# A nanobody against MraZ, swap by swap

The target was the transcriptional regulator MraZ from Halalkalibacterium halodurans, and the binder was a nanobody of 113 residues.

Target sequence: MFMGEYRHNVDEKGRMIIPAKFREELGETFVVTRGLDRCLFVYPQVEWKKLEESLKNLPFTKKDARAFTRFFFSGATECELDKQGRVNIASPLREFAQLKKECVVIGVSNRVEIWSKELWEEYFAESEESFSEIAENIVDFDL

Starting nanobody: QVQLVESGGGLVQPGRSLRLSCAASGYPFILASLAWYRQAPGKQRELVASISDNGSTNYADSVKGRFTISRDNGKNTVYLQMNSLKPEDTAVYYCNVLFRSYWGQGTQVTVSS

The predicted pose of the binder on its target:
Amino acid sequence: MFMGEYRHNVDEKGRMIIPAKFREELGETFVVTRGLDRCLFVYPQVEWKKLEESLKNLPFTKKDARAFTRFFFSGATECELDKQGRVNIASPLREFAQLKKECVVIGVSNRVEIWSKELWEEYFAESEESFSEIAENIVDFDL
Amino acid sequence: QVQLVESGGGLVQPGRSLRLSCAASGYPFILASLAWYRQAPGKQRELVASISDNGSTNYADSVKGRFTISRDNGKNTVYLQMNSLKPEDTAVYYCNVLFRSYWGQGTQVTVSS
Repeated sequence: MFMGEYRHNVDEKGRMIIPAKFREELGETFVVTRGLDRCLFVYPQVEWKKLEESLKNLPFTKKDARAFTRFFFSGATECELDKQGRVNIASPLREFAQLKKECVVIGVSNRVEIWSKELWEEYFAESEESFSEIAENIVDFDL
Repeated sequence: QVQLVESGGGLVQPGRSLRLSCAASGYPFILASLAWYRQAPGKQRELVASISDNGSTNYADSVKGRFTISRDNGKNTVYLQMNSLKPEDTAVYYCNVLFRSYWGQGTQVTVSS
């Protein structure tokens, strides 16, 4: 199970340190793909195979589900750690997730997510503002 | 626009069961990790259960063995089966996309004689 938040930089060649606490469970080879909300999803091979199986059982009657599944799998790349514990993130994935230098790496149970610092902070600020608005407007919340 | 709509709350006696539902729209549900949180009066919101995109689950210690989270990707719905309810389970229950800012409005569960 992946937990925690870590901060690492991606270098100009697209390499980034994977937090040491994630490396054993992630394994030597793993899958990186386009994630939700402009982040990258990183799966151990075992978790990736489970996801593939769960997606095969979806009804194909939903256009949005089929289109998003194609988007998700077509962006998937098998990656490996180098001797220093770095992953090379291909340019199309870095462009998708807007990875320039500072990144936030988080554990999300069965996967790791890689965010640009800027996008992560936007989500955090938005969450805090939304939570404050809910607390301040409890009467309106009871619609 | 992302919408999460909880339902299934109510007033029940201790020892009984309830099943909560959360219908999601406007978000790619099949790749989302979903969670149930609860907030009792005067308490901080706490995680109750989560379910990953491939079906892996986690539970708070206080609900293990009594609550079951599940998902139906065909209906874009996540469920919380709550068995052996106790007065301590009284709270507003919220559906959430895990580690995101998308929250439902909540459904009240009251366990009282």

All structures and outcomes here are predictions from a structural model, plausible but untested by experiment. Numbering is sequential along each chain and follows no antibody convention.

The starting design engaged MraZ with all three binding loops. In CDR1, Pro28, Ile30 and Leu31 lay on a hydrophobic patch that included the target's Leu36, Leu51, Leu55, Phe68 and Phe72. CDR2 was more polar: Asp53 formed a salt bridge with target Arg111, and Asn54 hydrogen-bonded to target Glu47 and Asn110. In CDR3, Phe99 rested on target Val108, while Arg100 paired with target Asp37 and Glu113.

Each round was built on the best design so far, called the parent, and compared with it.

## Round 1: Ser33Asp + Asn54Glu

Ser33Asp + Asn54Glu ranked far lower than the parent. Ser33 in CDR1 had only grazed target Val108 and Arg111, whereas Asn54 had hydrogen-bonded to target Glu47 and Asn110. The variant had no reliable pose, so its contacts are unknown. Repulsion between the new glutamate and Glu47 is plausible, although either swap could have been responsible.

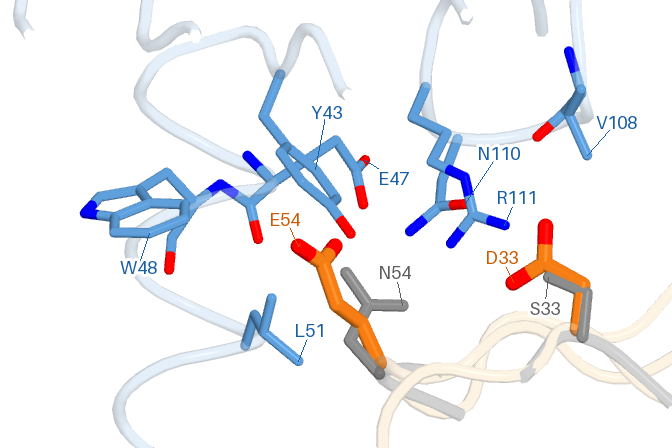
Asn54Glu and Ser33Asp laid onto the parent's pose near target Glu47, Val108 and Arg111, with old side chains gray, new ones orange and target residues blue. Dashes in these pictures mark polar contacts in a single prediction; some don't hold up in repeat predictions, and the text doesn't count them.

## Round 2: Ala32Ser + Asn54Phe

With Ala32Ser + Asn54Phe, the modelled interface deteriorated sharply, and no dependable placement emerged. Ala32 in CDR1 had made only glancing contact with target Leu36. Phenylalanine at 54 could not supply the amide's hydrogen bonds, a possible cause that this pair did not isolate.

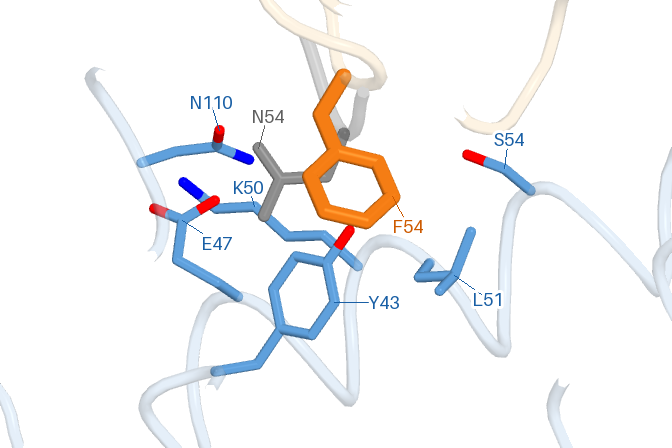
Asn54Phe beside target Glu47, Lys50, Leu51 and Asn110.

## Round 3: Asp53Gly + Leu98Phe

Asp53Gly + Leu98Phe was predicted to impair binding severely, leaving the pose uncertain. Glycine removed the carboxylate that had paired with target Arg111 and hydrogen-bonded to target Tyr43 and Asn110. Leu98 in CDR3 had no persistent contact, so suspicion falls more on position 53, though the added ring may also have interfered.

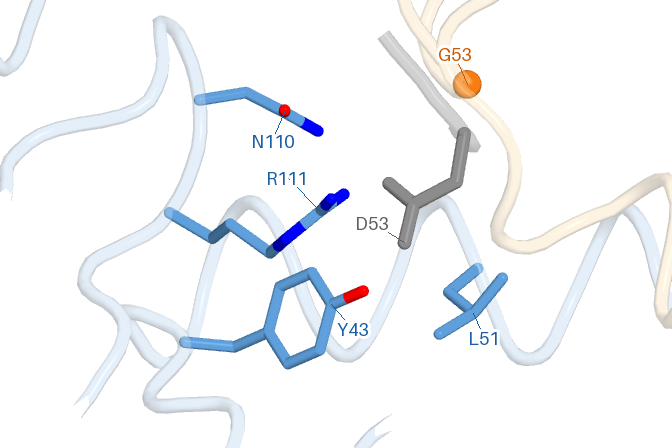
Asp53Gly among target Tyr43, Leu51, Asn110 and Arg111.

## Round 4: Phe99Tyr + Ser101Val

Phe99Tyr + Ser101Val made the modelled interaction stronger, and this variant became the parent. In CDR3, Tyr99 kept the contact with target Val108 and also reached Ile106. Position 101 moved from target Ser127 to the ring of Tyr123, a suitable partner for valine. Better nonpolar packing may explain the gain, but the credit cannot be divided.

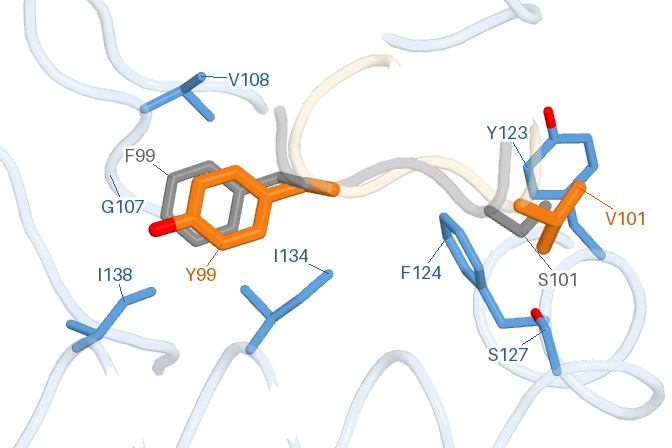
Phe99Tyr and Ser101Val with target Val108, Tyr123 and Ser127.

## Round 5: Tyr27Ile + Tyr99Leu

The modelled interaction got weaker with Tyr27Ile + Tyr99Leu. In CDR1, Ile27 still touched target Leu36 but lost the tyrosine's hydrogen bond to Asp37. Leu99 kept target Val108 and traded Ile106 for Ile134 and Ile138. The binder's Arg100 also lost its bond to the backbone of target Leu36. Extra packing by binder Ile30, Leu31 and Asp53 apparently did not compensate.

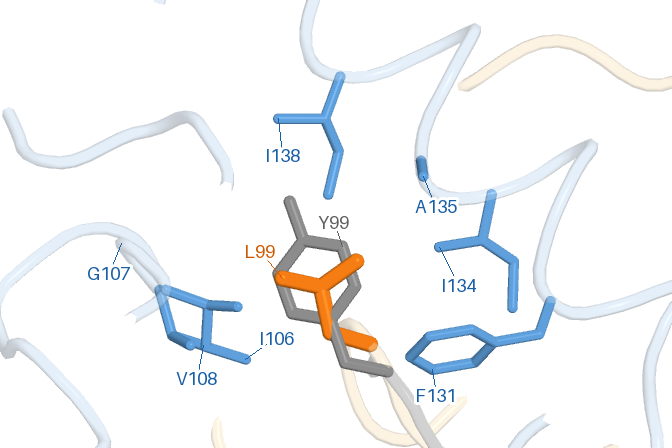
Tyr99Leu near target Ile106, Val108, Ile134 and Ile138.

## Round 6: Asn54Phe

Asn54Phe alone ranked far lower and could not be placed reliably. The parent's asparagine had hydrogen-bonded to target Glu47 and Asn110 while leaning on Lys50. A bulky, nonpolar ring probably suited this polar site poorly, which could also account for round 2.

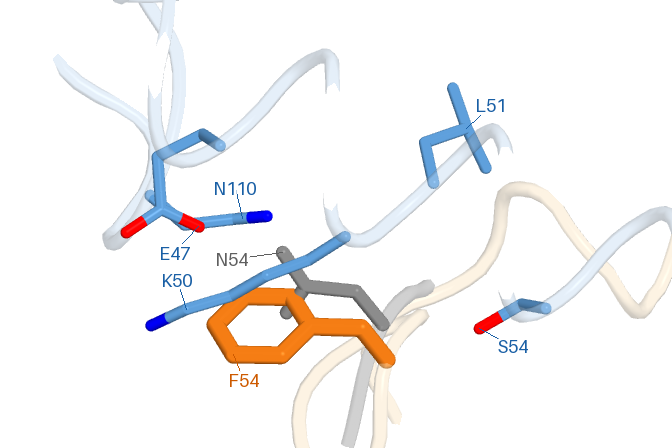
Asn54Phe with target Glu47, Lys50 and Asn110.

## Round 7: Ala32Ile + Ser52Leu

Ala32Ile + Ser52Leu improved the modelled interface greatly, and both swaps were carried forward. Local contacts do not explain why. Ile32 had no lasting contact where alanine had brushed target Leu36, and Leu52 in CDR2 only skimmed target Ser109 and Asn110, where serine had rested against Asn110.

The nanobody did shift. Its Val2 reached target Leu36 as its Pro28 left that residue, and its Tyr27 moved from target Asp37 to Gly35 and the backbone of Arg34. The larger side chains may have acted indirectly, by reseating the loops.

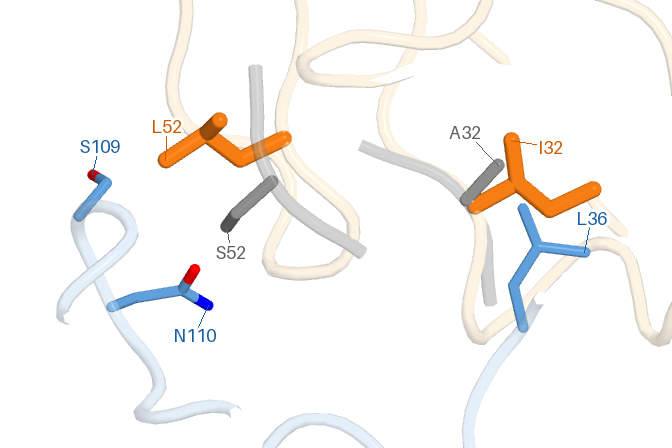
Ser52Leu and Ala32Ile with target Leu36, Ser109 and Asn110.

## Round 8: Tyr102Ile

Tyr102Ile was predicted to improve binding and gave the new parent. This CDR3 tyrosine had lain against target Leu36 and Asp37, hydrogen-bonding to the latter, whereas isoleucine scarcely reached target Tyr123. The pose shifted again: binder Tyr27 returned to Asp37 and Pro28 to Leu36, while Val2 withdrew. The gain may have come from letting CDR1 reclaim that target loop.

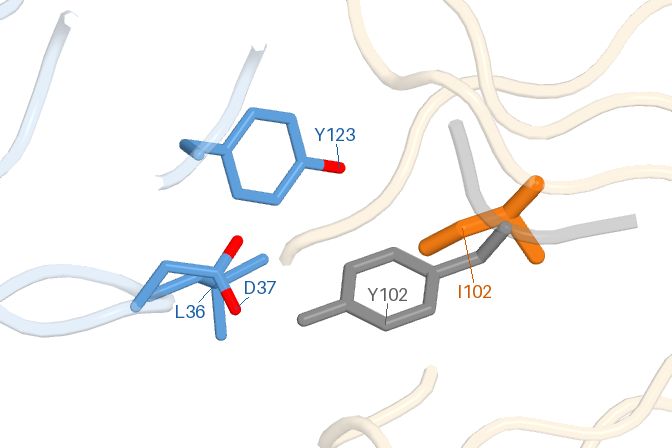
Tyr102Ile near target Leu36, Asp37 and Tyr123.

## Round 9: Asn54Phe

On this parent, Asn54Phe made the modelled interaction much weaker, with no trustworthy pose. Asn54 had by now retained only its hydrogen bonding to target Glu47. Even with fewer contacts, the position seemed to need a small polar side chain.

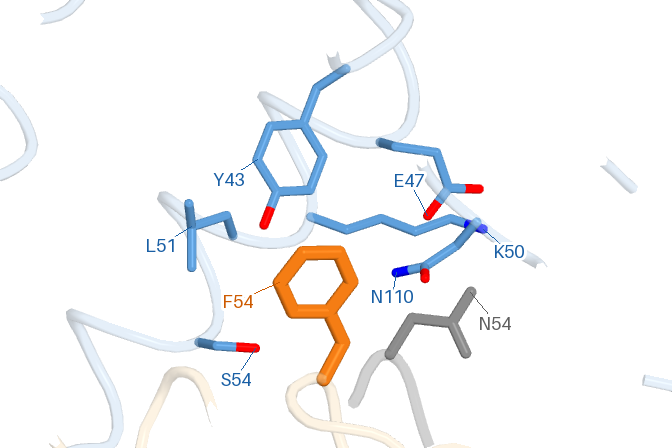
Asn54Phe amid target Tyr43, Glu47, Lys50 and Asn110.

## Round 10: Asp53Asn

Asp53Asn ranked far below the parent, and its pose was unresolved. Aspartate had hydrogen-bonded to target Asn110 and formed the salt bridge with Arg111. Asparagine is nearly the same size and can still hydrogen-bond, so the negative charge was probably what mattered.

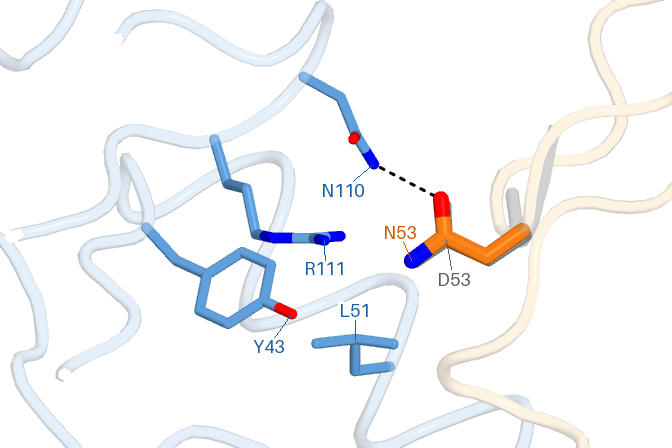
Asp53Asn beside target Asn110 and Arg111.

## Round 11: Arg100Asp + Val101Tyr

The modelled interface deteriorated badly under Arg100Asp + Val101Tyr, and no credible arrangement was found. Arg100 had bridged target Asp37 and Glu113, which an aspartate would be expected to repel. Val101 had nestled against target Phe124 and Ser127, where tyrosine may have been too large. The two effects were not separated.

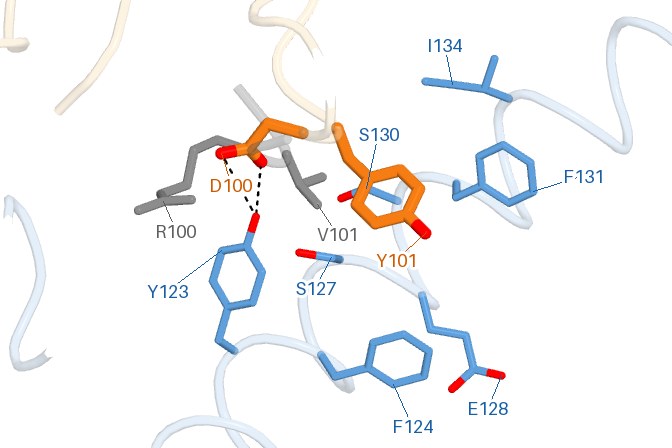
Arg100Asp and Val101Tyr near target Tyr123, Phe124, Ser127 and Phe131.

## Round 12: Asp53His + Val101Leu

Asp53His + Val101Leu was predicted to impair binding greatly and yielded no settled pose. Histidine removed the negative charge facing target Arg111, a loss that round 10 suggests would suffice. Little can therefore be concluded about leucine at 101, where valine had touched target Phe124 and Ser127 and bonded through its backbone to Tyr123.

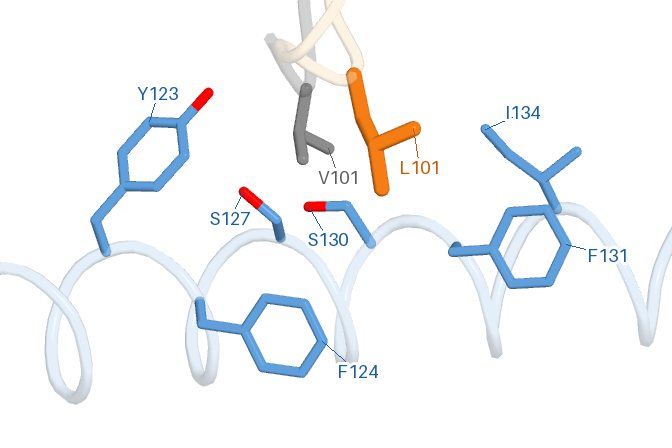
Val101Leu with target Tyr123, Phe124 and Ser127.

## Round 13: Tyr99Leu

By itself, Tyr99Leu left the modelled interaction far weaker. Tyrosine had spanned target Val108, Phe131, Ala135 and Ile138 and hydrogen-bonded to Ser109, while leucine kept only Val108 and Ile138. Binder Val101 and Trp103 gained packing, but CDR1 loosened, losing among other contacts the backbone bond from Leu31 to target Arg111. The ring's reach and its hydroxyl probably helped to seat the whole nanobody.

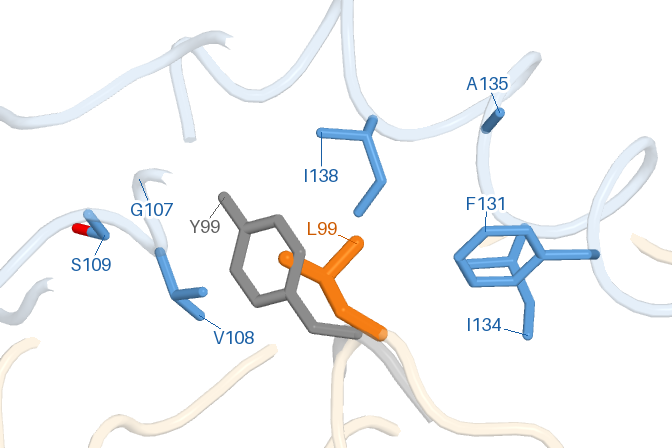
Tyr99Leu among target Val108, Ser109, Phe131, Ala135 and Ile138.

## Round 14: Leu52Asn

Leu52Asn ranked far lower. In the parent, leucine had settled against target Ser109 and Asn110. Asparagine hydrogen-bonded to Ser109 and touched target Phe141, but binder Leu47 and Asn58 lost their hold on Phe141, and binder Ile30 left target Leu51. The new hydrogen bond apparently did not repay the packing lost elsewhere.

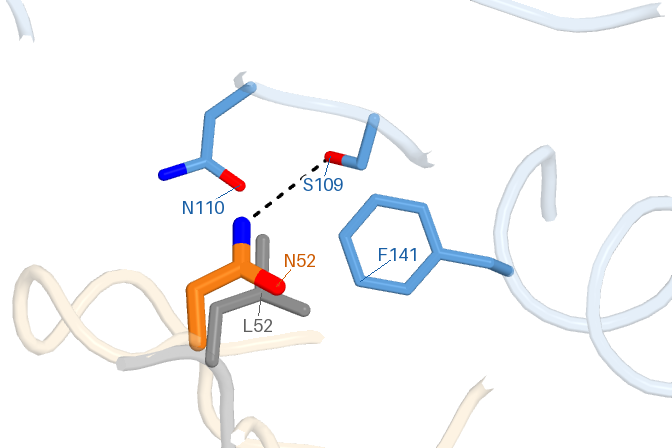
Leu52Asn beside target Ser109, Asn110 and Phe141.

## Round 15: Arg100Lys

Arg100Lys caused a large deterioration of the modelled interface, and the nanobody could not be positioned with confidence. Arginine had paired with target Asp37 and Glu113 and lain against Trp115 and Tyr123, despite the like charge of target Arg111 nearby. Lysine preserves the charge, so the site probably depended on the reach and flat, branched shape of the guanidinium group.

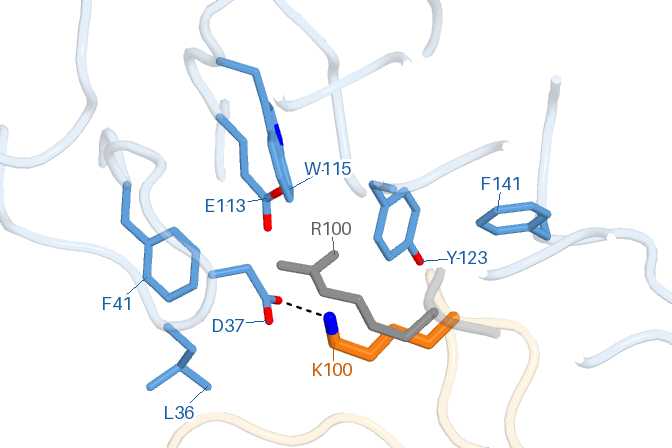
Arg100Lys with target Asp37, Glu113, Trp115 and Tyr123.

## Round 16: Tyr27His

Tyr27His was predicted to impair binding severely. Histidine stayed on target Leu36 but lost both packing and hydrogen bonding with Asp37. Binder Pro28 left Leu36 and binder Tyr99 left target Phe131, although Val101 gained packing against target Tyr123. Like isoleucine in round 5, histidine was probably too short to do the tyrosine's job.

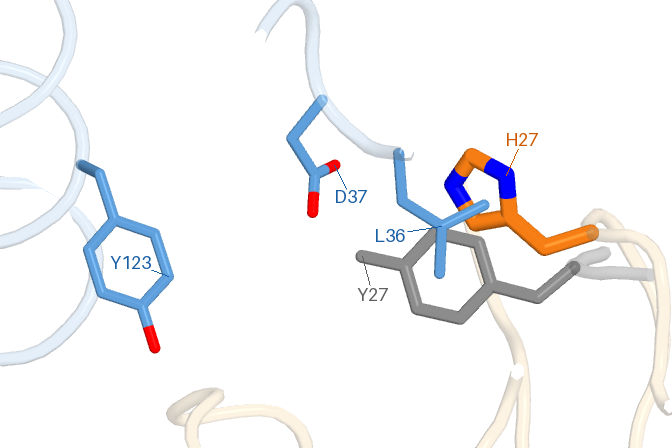
Tyr27His near target Leu36, Asp37 and Tyr123.

## The final design

The best design was the one from round 8, carrying Ala32Ile + Ser52Leu + Phe99Tyr + Ser101Val + Tyr102Ile. It ranked far higher than the start, and its interface was predicted with confidence.

Final nanobody: QVQLVESGGGLVQPGRSLRLSCAASGYPFILISLAWYRQAPGKQRELVASILDNGSTNYADSVKGRFTISRDNGKNTVYLQMNSLKPEDTAVYYCNVLYRVIWGQGTQVTVSS

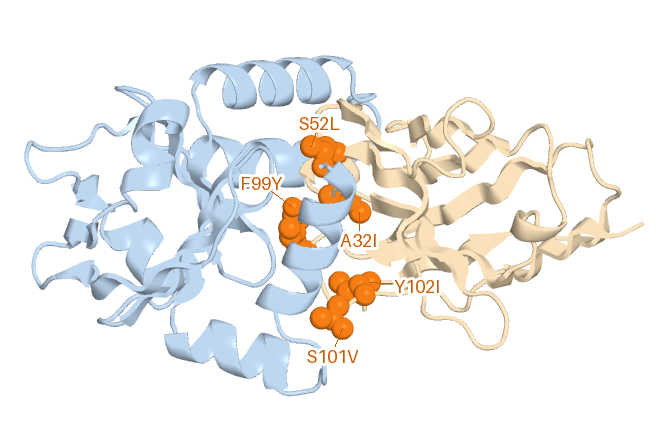
The whole final complex, with the target pale blue, the binder pale orange and side chains that differ from the start as orange spheres.

## What MraZ wants from a binder

The predictions favor hydrophobic packing combined with closely matched polar contacts. In CDR1, tyrosine at 27 linked target Leu36 and Asp37. Pro28, Ile30 and Leu31 covered the target's leucine and phenylalanine patch, although they were never varied.

In CDR2, they favor leucine at 52, a negatively charged aspartate at 53 facing target Arg111, and a small neutral amide at 54 beside target Glu47. In CDR3, they favor tyrosine at 99, reaching from target Val108 and Ser109 to the helix around Ala135, and arginine at 100 between target Asp37 and Glu113. Isoleucine was preferred to tyrosine at 102 despite making little contact. Ile32 and Val101 are supported only as members of pairs.

The same predictions argue against removing the charge at 53, putting phenylalanine at 54 or asparagine at 52, and shortening either Tyr27 or Tyr99. Even conservative swaps at the salt bridges, Asp53Asn and Arg100Lys, carried a large predicted cost.